# Designing a minibinder for cytochrome b pre-mRNA-processing protein 3

The target was cytochrome b pre-mRNA-processing protein 3 from Alphaproteobacteria.

Target sequence: MLARLFSLFQNKDQAYAVYGKLVGQARNPVFYQDFGVADDIDGRFDMILLHLFIVDRRFEKEGKVAEKVRRQIQEALISDMDRSLREMGVGDMSVGKEVKKMGAAWFGRVKAYSAAVKADAPKPDLAAAIAKNIYKGAETPFAGQMADYALEALQKLASYTFEEMVASEFEFPDIKVEAK

Starting binder sequence: MTDEEVKEFLKKARKEFNEIKDEPDSEKAIEEIKQEVWRVVTENVDKLSEETLLIAMDLFIPARDKLKIIRKKR

Predicted starting complex, target first:
Amino acid sequence: MLARLFSLFQNKDQAYAVYGKLVGQARNPVFYQDFGVADDIDGRFDMILLHLFIVDRRFEKEGKVAEKVRRQIQEALISDMDRSLREMGVGDMSVGKEVKKMGAAWFGRVKAYSAAVKADAPKPDLAAAIAKNIYKGAETPFAGQMADYALEALQKLASYTFEEMVASEFEFPDIKVEAK
Amino acid sequence: MTDEEVKEFLKKARKEFNEIKDEPDSEKAIEEIKQEVWRVVTENVDKLSEETLLIAMDLFIPARDKLKIIRKKR
């Protein structure tokens, strides 16, 4: 009994720590200064969703053993969004509705990004999904650069064990800025 | 599962959740419902409409009660 409760508690803390780590990467100023991402609530949300997808896809490959931690990481997203909206002064009646939309947007992103990375040539499809979702459909060289980064991140996270991932003992790749 | 089958599943899950949420010692049963909702939505995400995803948000990511920070601004 006690060991099961302790284990449940530890998994939740681990999931929130993993979430904190991906948010830390998504907040890197390089994305906003050098990759053309809008530095507003929408752009910041879009970058969190991209990084959450990268982490979630890594855990998906573990199958059933990772299902609980995957759900808990996504709960951390919802908690973070609720807190952020309240800190911005969004009223209680509106926060719930906005958080539901943000959660649904997450699943829409999973659908789009998963389809892209499963393609025979993932980069063009991923760049298109990124252009649509992060760059609002604008034609930009940044979408391809972001796709390169995301594919590199997926590859790097695959090199860690499940235990390393759950313990937040993983690193995202360096963010490479191309001079143009 | 089809989008309509998932909607029907979510209606049943919501009913079950509402029947037990205030009962003592329901924590494990609630977690099992949330996990199953999450699994069904995740496995079928390719097929789900935005409407179905919004319905799911009421159940499988129930983090609102866990938020401790309530900030009121003028």

All structures and changes in binding described here were predicted by computation, not measured.

## The faces of helices 2 and 3

The first design combined D46E and L53Y, and was predicted to bind more weakly than the starting binder, which served as the reference. In binder helix 2, D46 had made a backbone hydrogen bond to target K111, whereas the longer E46 formed a salt bridge with target K118. In helix 3, L53 had rested on target A104 and F107, while Y53 lay against G103 and F107 and hydrogen-bonded to Q74. The binder shifted, losing the bond from its W38 to target Q74 and the packing of its V41 on F107. The new polar contacts apparently did not repay those losses.

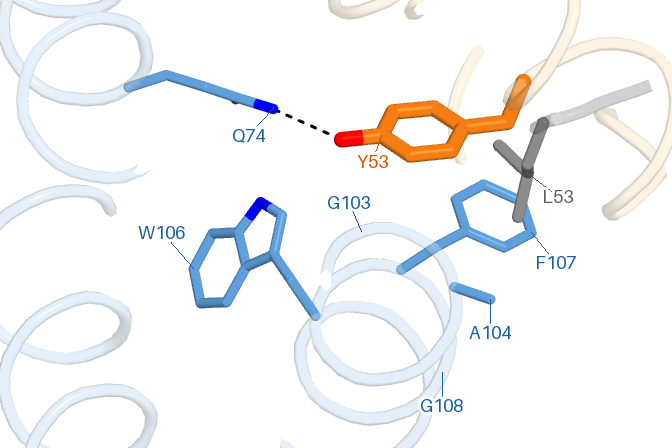
L53Y near target Q74, G103, A104 and F107, with the old side chain in gray, the new one in orange and target residues in blue. These views use one predicted model apiece and draw its polar contacts as dashes; the text counts only contacts that most of the models share.

W38D with L67K had a strongly negative predicted effect. The large ring of W38 in helix 2 had covered target E67, R70, R71 and Q74 and hydrogen-bonded to Q74, while binder L67 in helix 3 only grazed target S79. The variant could not be placed reliably. Replacing so much packing surface with a small acid seemed the likelier cause.

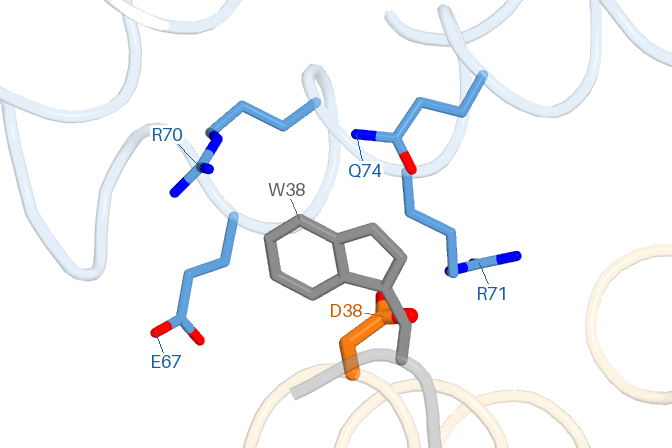
W38D laid onto the reference pose, beside target E67, R70, R71 and Q74.

The pair V45D and K73N was computed to be unfavorable. V45 in helix 2 had packed against target F107, but D45 merely brushed F107, V110 and K111. Binder position 73 made no lasting target contact with either side chain. The cost probably came from putting a carboxylate, which prefers water, beside an aromatic ring.

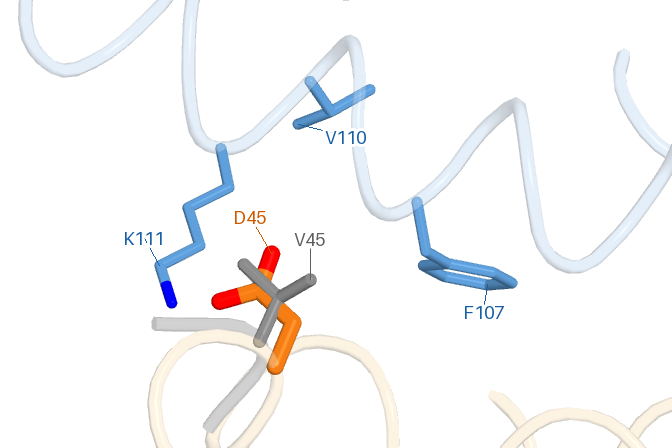
V45D beside target F107, V110 and K111.

Q35K together with L53Y was predicted to impair binding severely. Q35 in helix 2 had packed on target K68 and R71 and hydrogen-bonded to R71 and the E67 backbone, and L53 had covered target A104 and F107. No dependable pose emerged. A lysine next to K68 and R71 may have been repelled, although tyrosine at 53 could also have contributed.

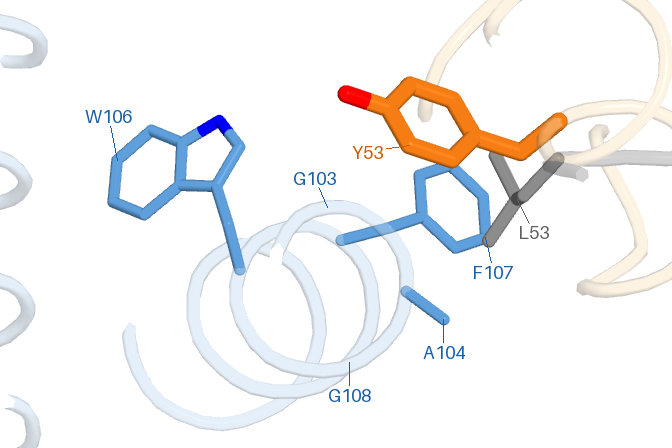
L53Y with target G103, A104, W106, F107 and G108.

A design carrying E27N and Q35P was far inferior by the score. Position 27 in helix 2 had no stable target contact before or after. P35 still touched target R71 but lacked the glutamine's hydrogen bonds, and as the binder moved, its E31 and K34 lost R71 too. Proline has no backbone NH to donate within a helix, so it may also have distorted helix 2. The starting binder remained the reference.

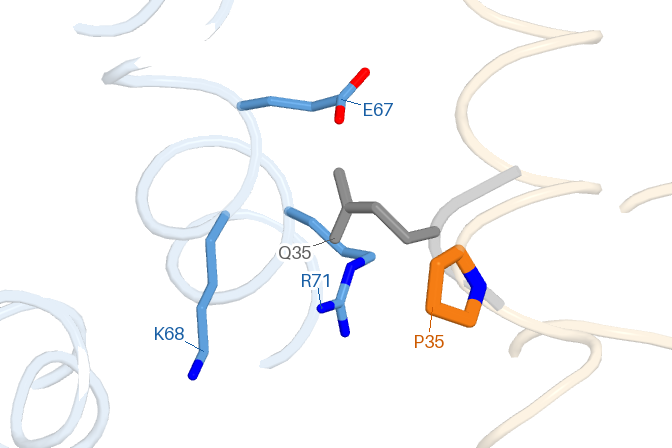
Q35P facing target E67, K68 and R71.

## Around target F107 and K100

V41T and F60I together were predicted to bind much more tightly. In helix 2, T41 packed on target F107 as the similarly sized valine had. In helix 3, F60 had also touched F107, but the smaller I60 made no consistent target contact. The binder settled into a new position, where W38 packed on target E75 and I78 and hydrogen-bonded to E75. Meanwhile binder E31 and K34 gave up their salt bridge and packing with R71, and Q35 its bond to the E67 backbone. The gain plausibly came from reseating W38, though neither mutation could be credited alone. Both were carried into the new reference.

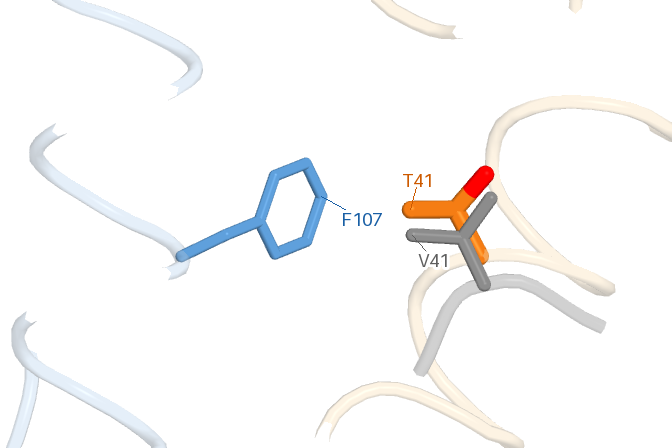
V41T next to target F107.

The predicted effect of M57Q with I61Y, both in helix 3, was negative. M57 had lain across target K100, G103, A104 and F107, and the polar Q57 kept all but K100. I61 had packed on target V99 and K100, while Y61 also reached I78 and G96 and hydrogen-bonded to D82. Binder W38, however, left E75 and I78 for its earlier partners E67, R70 and Q74. Local additions seemed to matter less than where the tryptophan sat.

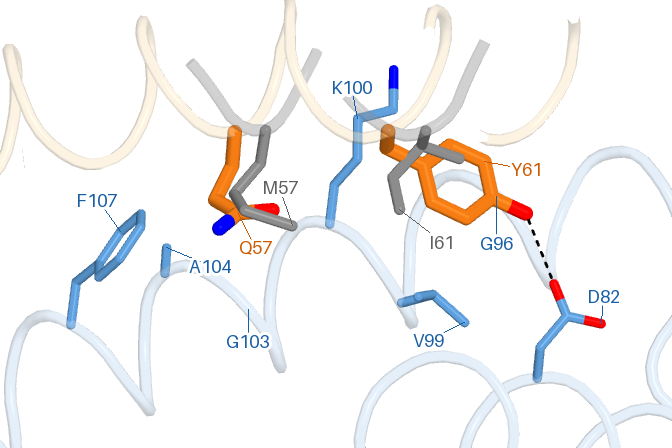
I61Y and M57Q among target D82, V99, K100, G103, A104 and F107.

Combining T41I with L48I was computed to be highly unfavorable. I41 still packed on target F107. L48, in the loop between helices 2 and 3, had made a backbone hydrogen bond to target K111, which I48 scarcely reached. The pose moved, and both K34 and W38 of the binder lost their hold on target E75. Isoleucine branches close to the backbone and may have reshaped the loop, or its extra bulk at 41 may have displaced helix 2.

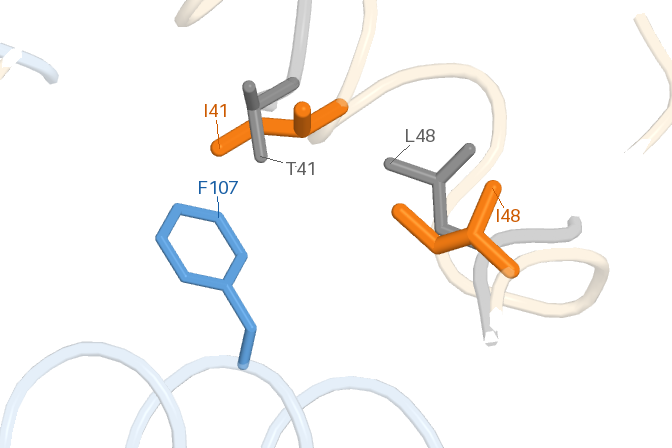
T41I and L48I, shown with target F107.

When T41I was paired with L48D, the design was again far inferior by the score. I41 retained target F107, but D48 lost the backbone bond to K111 and found no regular partner. Binder E31 and Q35 regained polar contacts with target R71, while W38 lost E75 and R39 lost its salt bridge to target E67. Both designs with I41 also changed L48, so the two positions could not be judged separately.

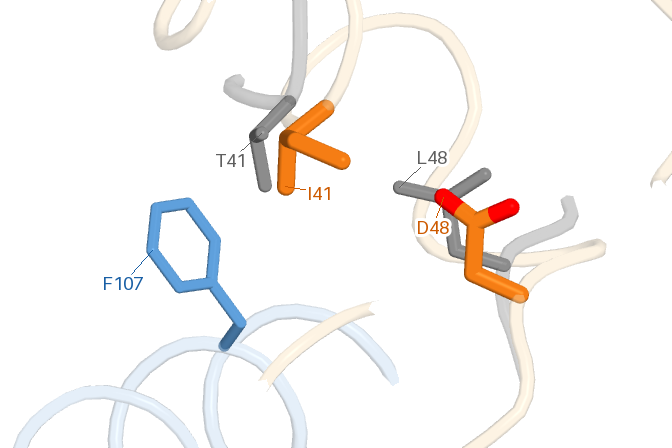
T41I and L48D, shown with target F107.

R39H with L53V was predicted to bind much more weakly. In helix 2, H39 kept packing on target E67 but replaced the arginine's salt bridge with a hydrogen bond. V53 touched target A104 and F107, where the reference leucine touched only F107. These modest local changes hardly explained the result. More telling, perhaps, was a shift that pulled binder K34 and W38 off target E75.

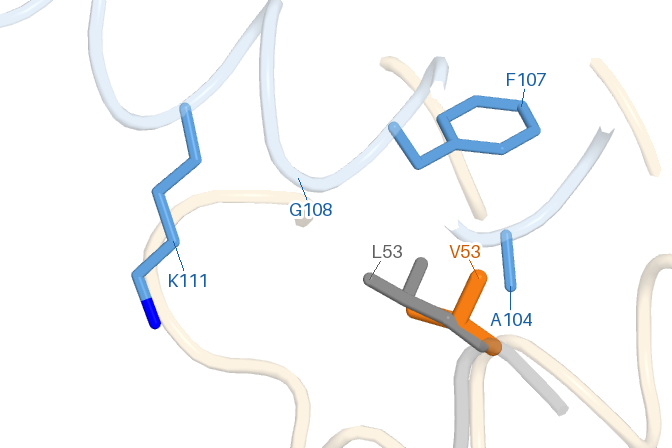
L53V near target A104, F107, G108 and K111.

M57Y and I61Q were predicted to impair binding greatly. The original side chains had covered the target helix from V99 to F107, and without them the complex had no trustworthy pose. A rigid ring may have fitted poorly where flexible methionine lay against target G103, and glutamine was probably a poor partner for the nonpolar V99. The reference still held only V41T and F60I.

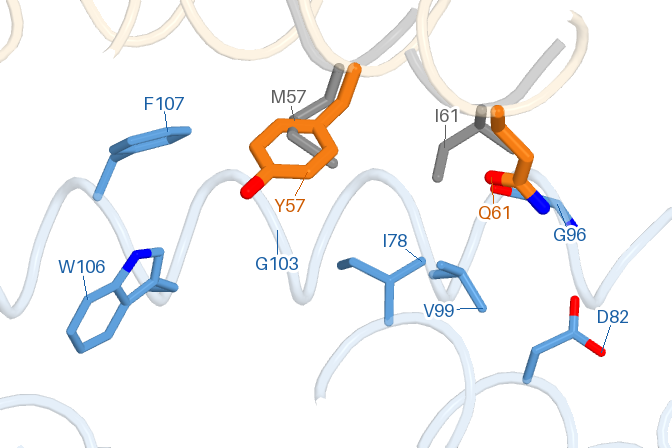
M57Y and I61Q with target I78, D82, V99, G103 and F107.

## Along helix 3

The design with L53F and R64M was superior by the score. L53 had packed only on target F107, whereas F53 spread over A104, F107, G108 and K111. Phenylalanine offers a broad nonpolar face without the hydroxyl that tyrosine must accommodate, which may have suited this patch. R64 had packed on target I78 and D82, with a salt bridge to D82 and a hydrogen bond to S79. M64 instead packed on E75 and I78. Binder M57 also gained I78 while leaving A104, and R39 lost its salt bridge to E67. Better nonpolar packing may have outweighed the lost polar bonds, though each mutation's share was unknown. This design became the reference.

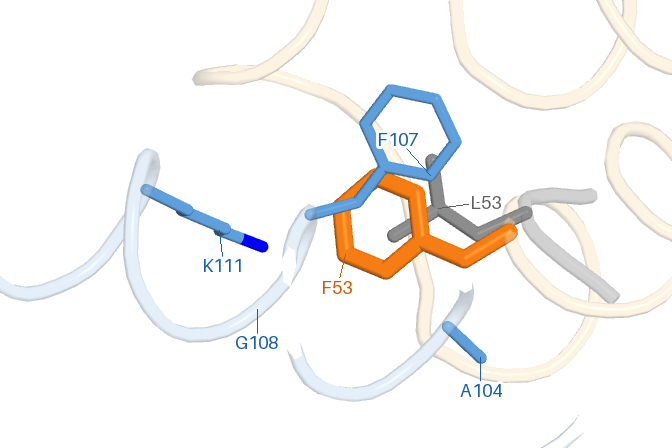
L53F beside target A104, F107, G108 and K111.

D46G with I61V left predicted binding essentially unchanged. In this reference D46 formed a salt bridge with target K118, while G46 only skimmed K111. The shorter V61 kept target K100 but lost V99, and binder P62 picked up K100 as L54 released it. The salt bridge and the V99 contact both appeared dispensable here. Neither mutation was kept.

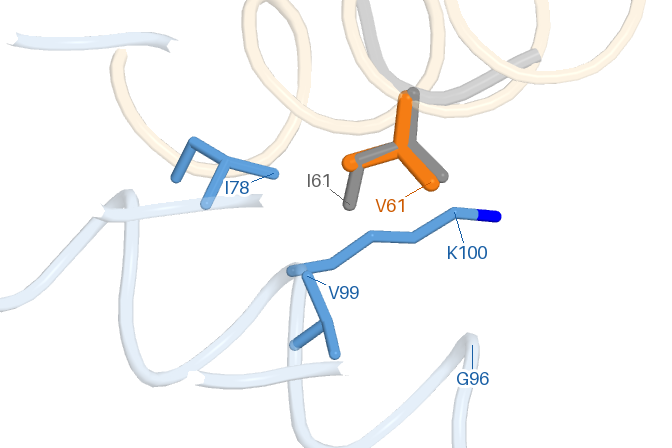
I61V near target I78, G96, V99 and K100.

M57Y paired with I60E was computed to be very unfavorable. M57 had packed on target I78, K100, G103 and F107, but Y57 exchanged K100 and F107 for V99. I60 had only lightly touched target I78 and F107, whereas E60 pressed a charged side chain against the nonpolar I78. The binder shifted, and W38 lost its hydrogen bond to target E75 and its packing on Q74. Either the bulky ring or a partly buried charge could have driven the move.

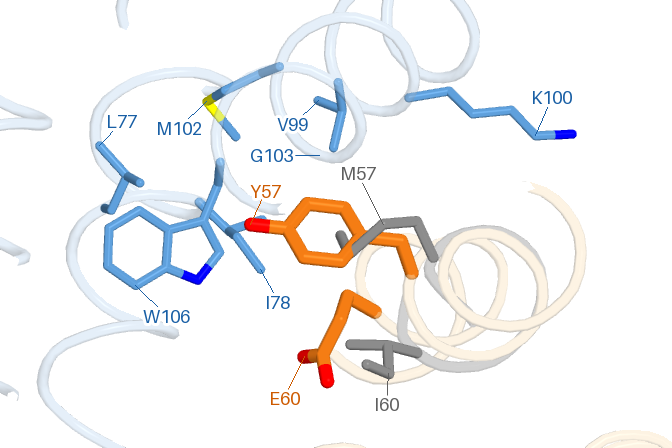
M57Y and I60E among target I78, V99, K100, G103 and W106.

## The target's E75 patch and the interface rim

The predicted effect of K34N with L54E was neutral, and the reference stayed as it was. K34 in helix 2 had formed a salt bridge with target E75 but sat near the like-charged R71. N34 hydrogen-bonded to E75 without that repulsion, possibly an even trade. In helix 3, E54 kept the leucine's packing on target K100 but not on A104. Elsewhere, binder I60 gained target F107 as V45 lost it.

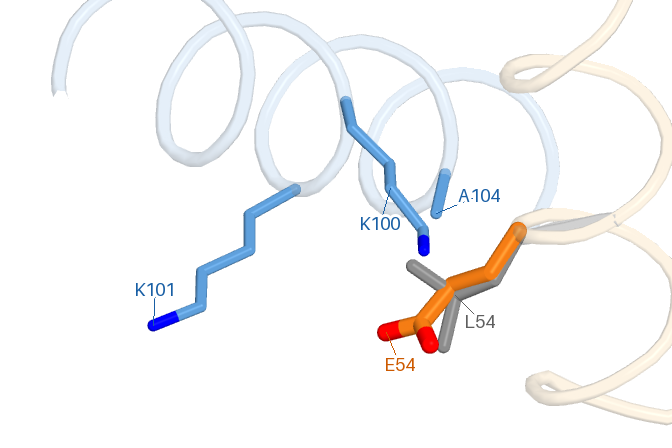
L54E beside target K100, K101 and A104.

W38M with D46G was predicted to bind far more weakly. W38 had spanned target R71, Q74, E75, I78 and F107 and hydrogen-bonded to E75. M38 kept R71, Q74 and E75, but reached neither I78 nor F107 and had no ring NH to donate. G46 again lost the salt bridge to target K118, and binder T41 came off F107. Since D46G had been tolerated alongside I61V, losing the tryptophan was the more likely cause.

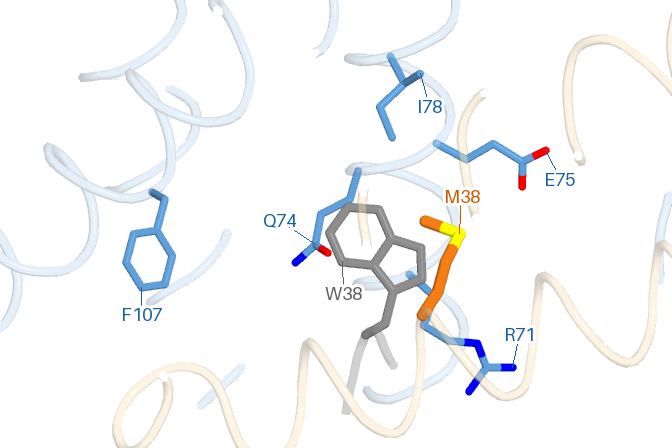
W38M with target R71, Q74, E75, I78 and F107.

## The resulting interface

The best design carried V41T, L53F, F60I and R64M. It was predicted to bind much more tightly than the starting binder, with a confidently modelled interface.

Final binder sequence: MTDEEVKEFLKKARKEFNEIKDEPDSEKAIEEIKQEVWRVTTENVDKLSEETFLIAMDLIIPAMDKLKIIRKKR

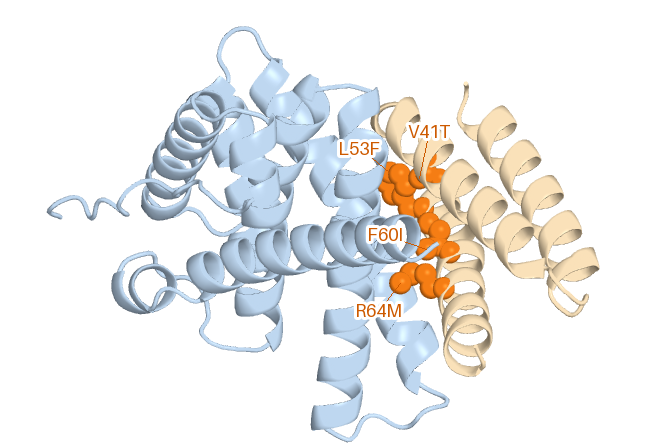
The final complex, with the target in pale blue, the binder in pale orange and side chains that differ from the start as orange spheres.

The predictions favored a binder that covered target F107 and I78 with largely nonpolar side chains. Tryptophan at binder position 38 reached both and hydrogen-bonded to target E75, and designs that replaced or unseated it fared poorly. Around F107, the favored set was threonine at 41, valine at 45 and phenylalanine at 53. Flexible methionines at 57 and 64 covered I78, with a modest aliphatic residue at 60 and isoleucine or valine at 61 against target K100. At the edges, Q35 and R39 packed on target R71 and E67, loop residue L48 bonded through its backbone to K111, and D58 formed a salt bridge with K100. Positions 34, 46 and 54 appeared more tolerant.

Because mutations came in pairs, the cautions are inferences. The predictions disfavored designs with acids at 38, 45, 48 or 60, tyrosine at 53 or 57, lysine or proline at 35, or isoleucine at 41. They favored preserving the tryptophan's position and the surrounding packing over adding polar bonds at their expense.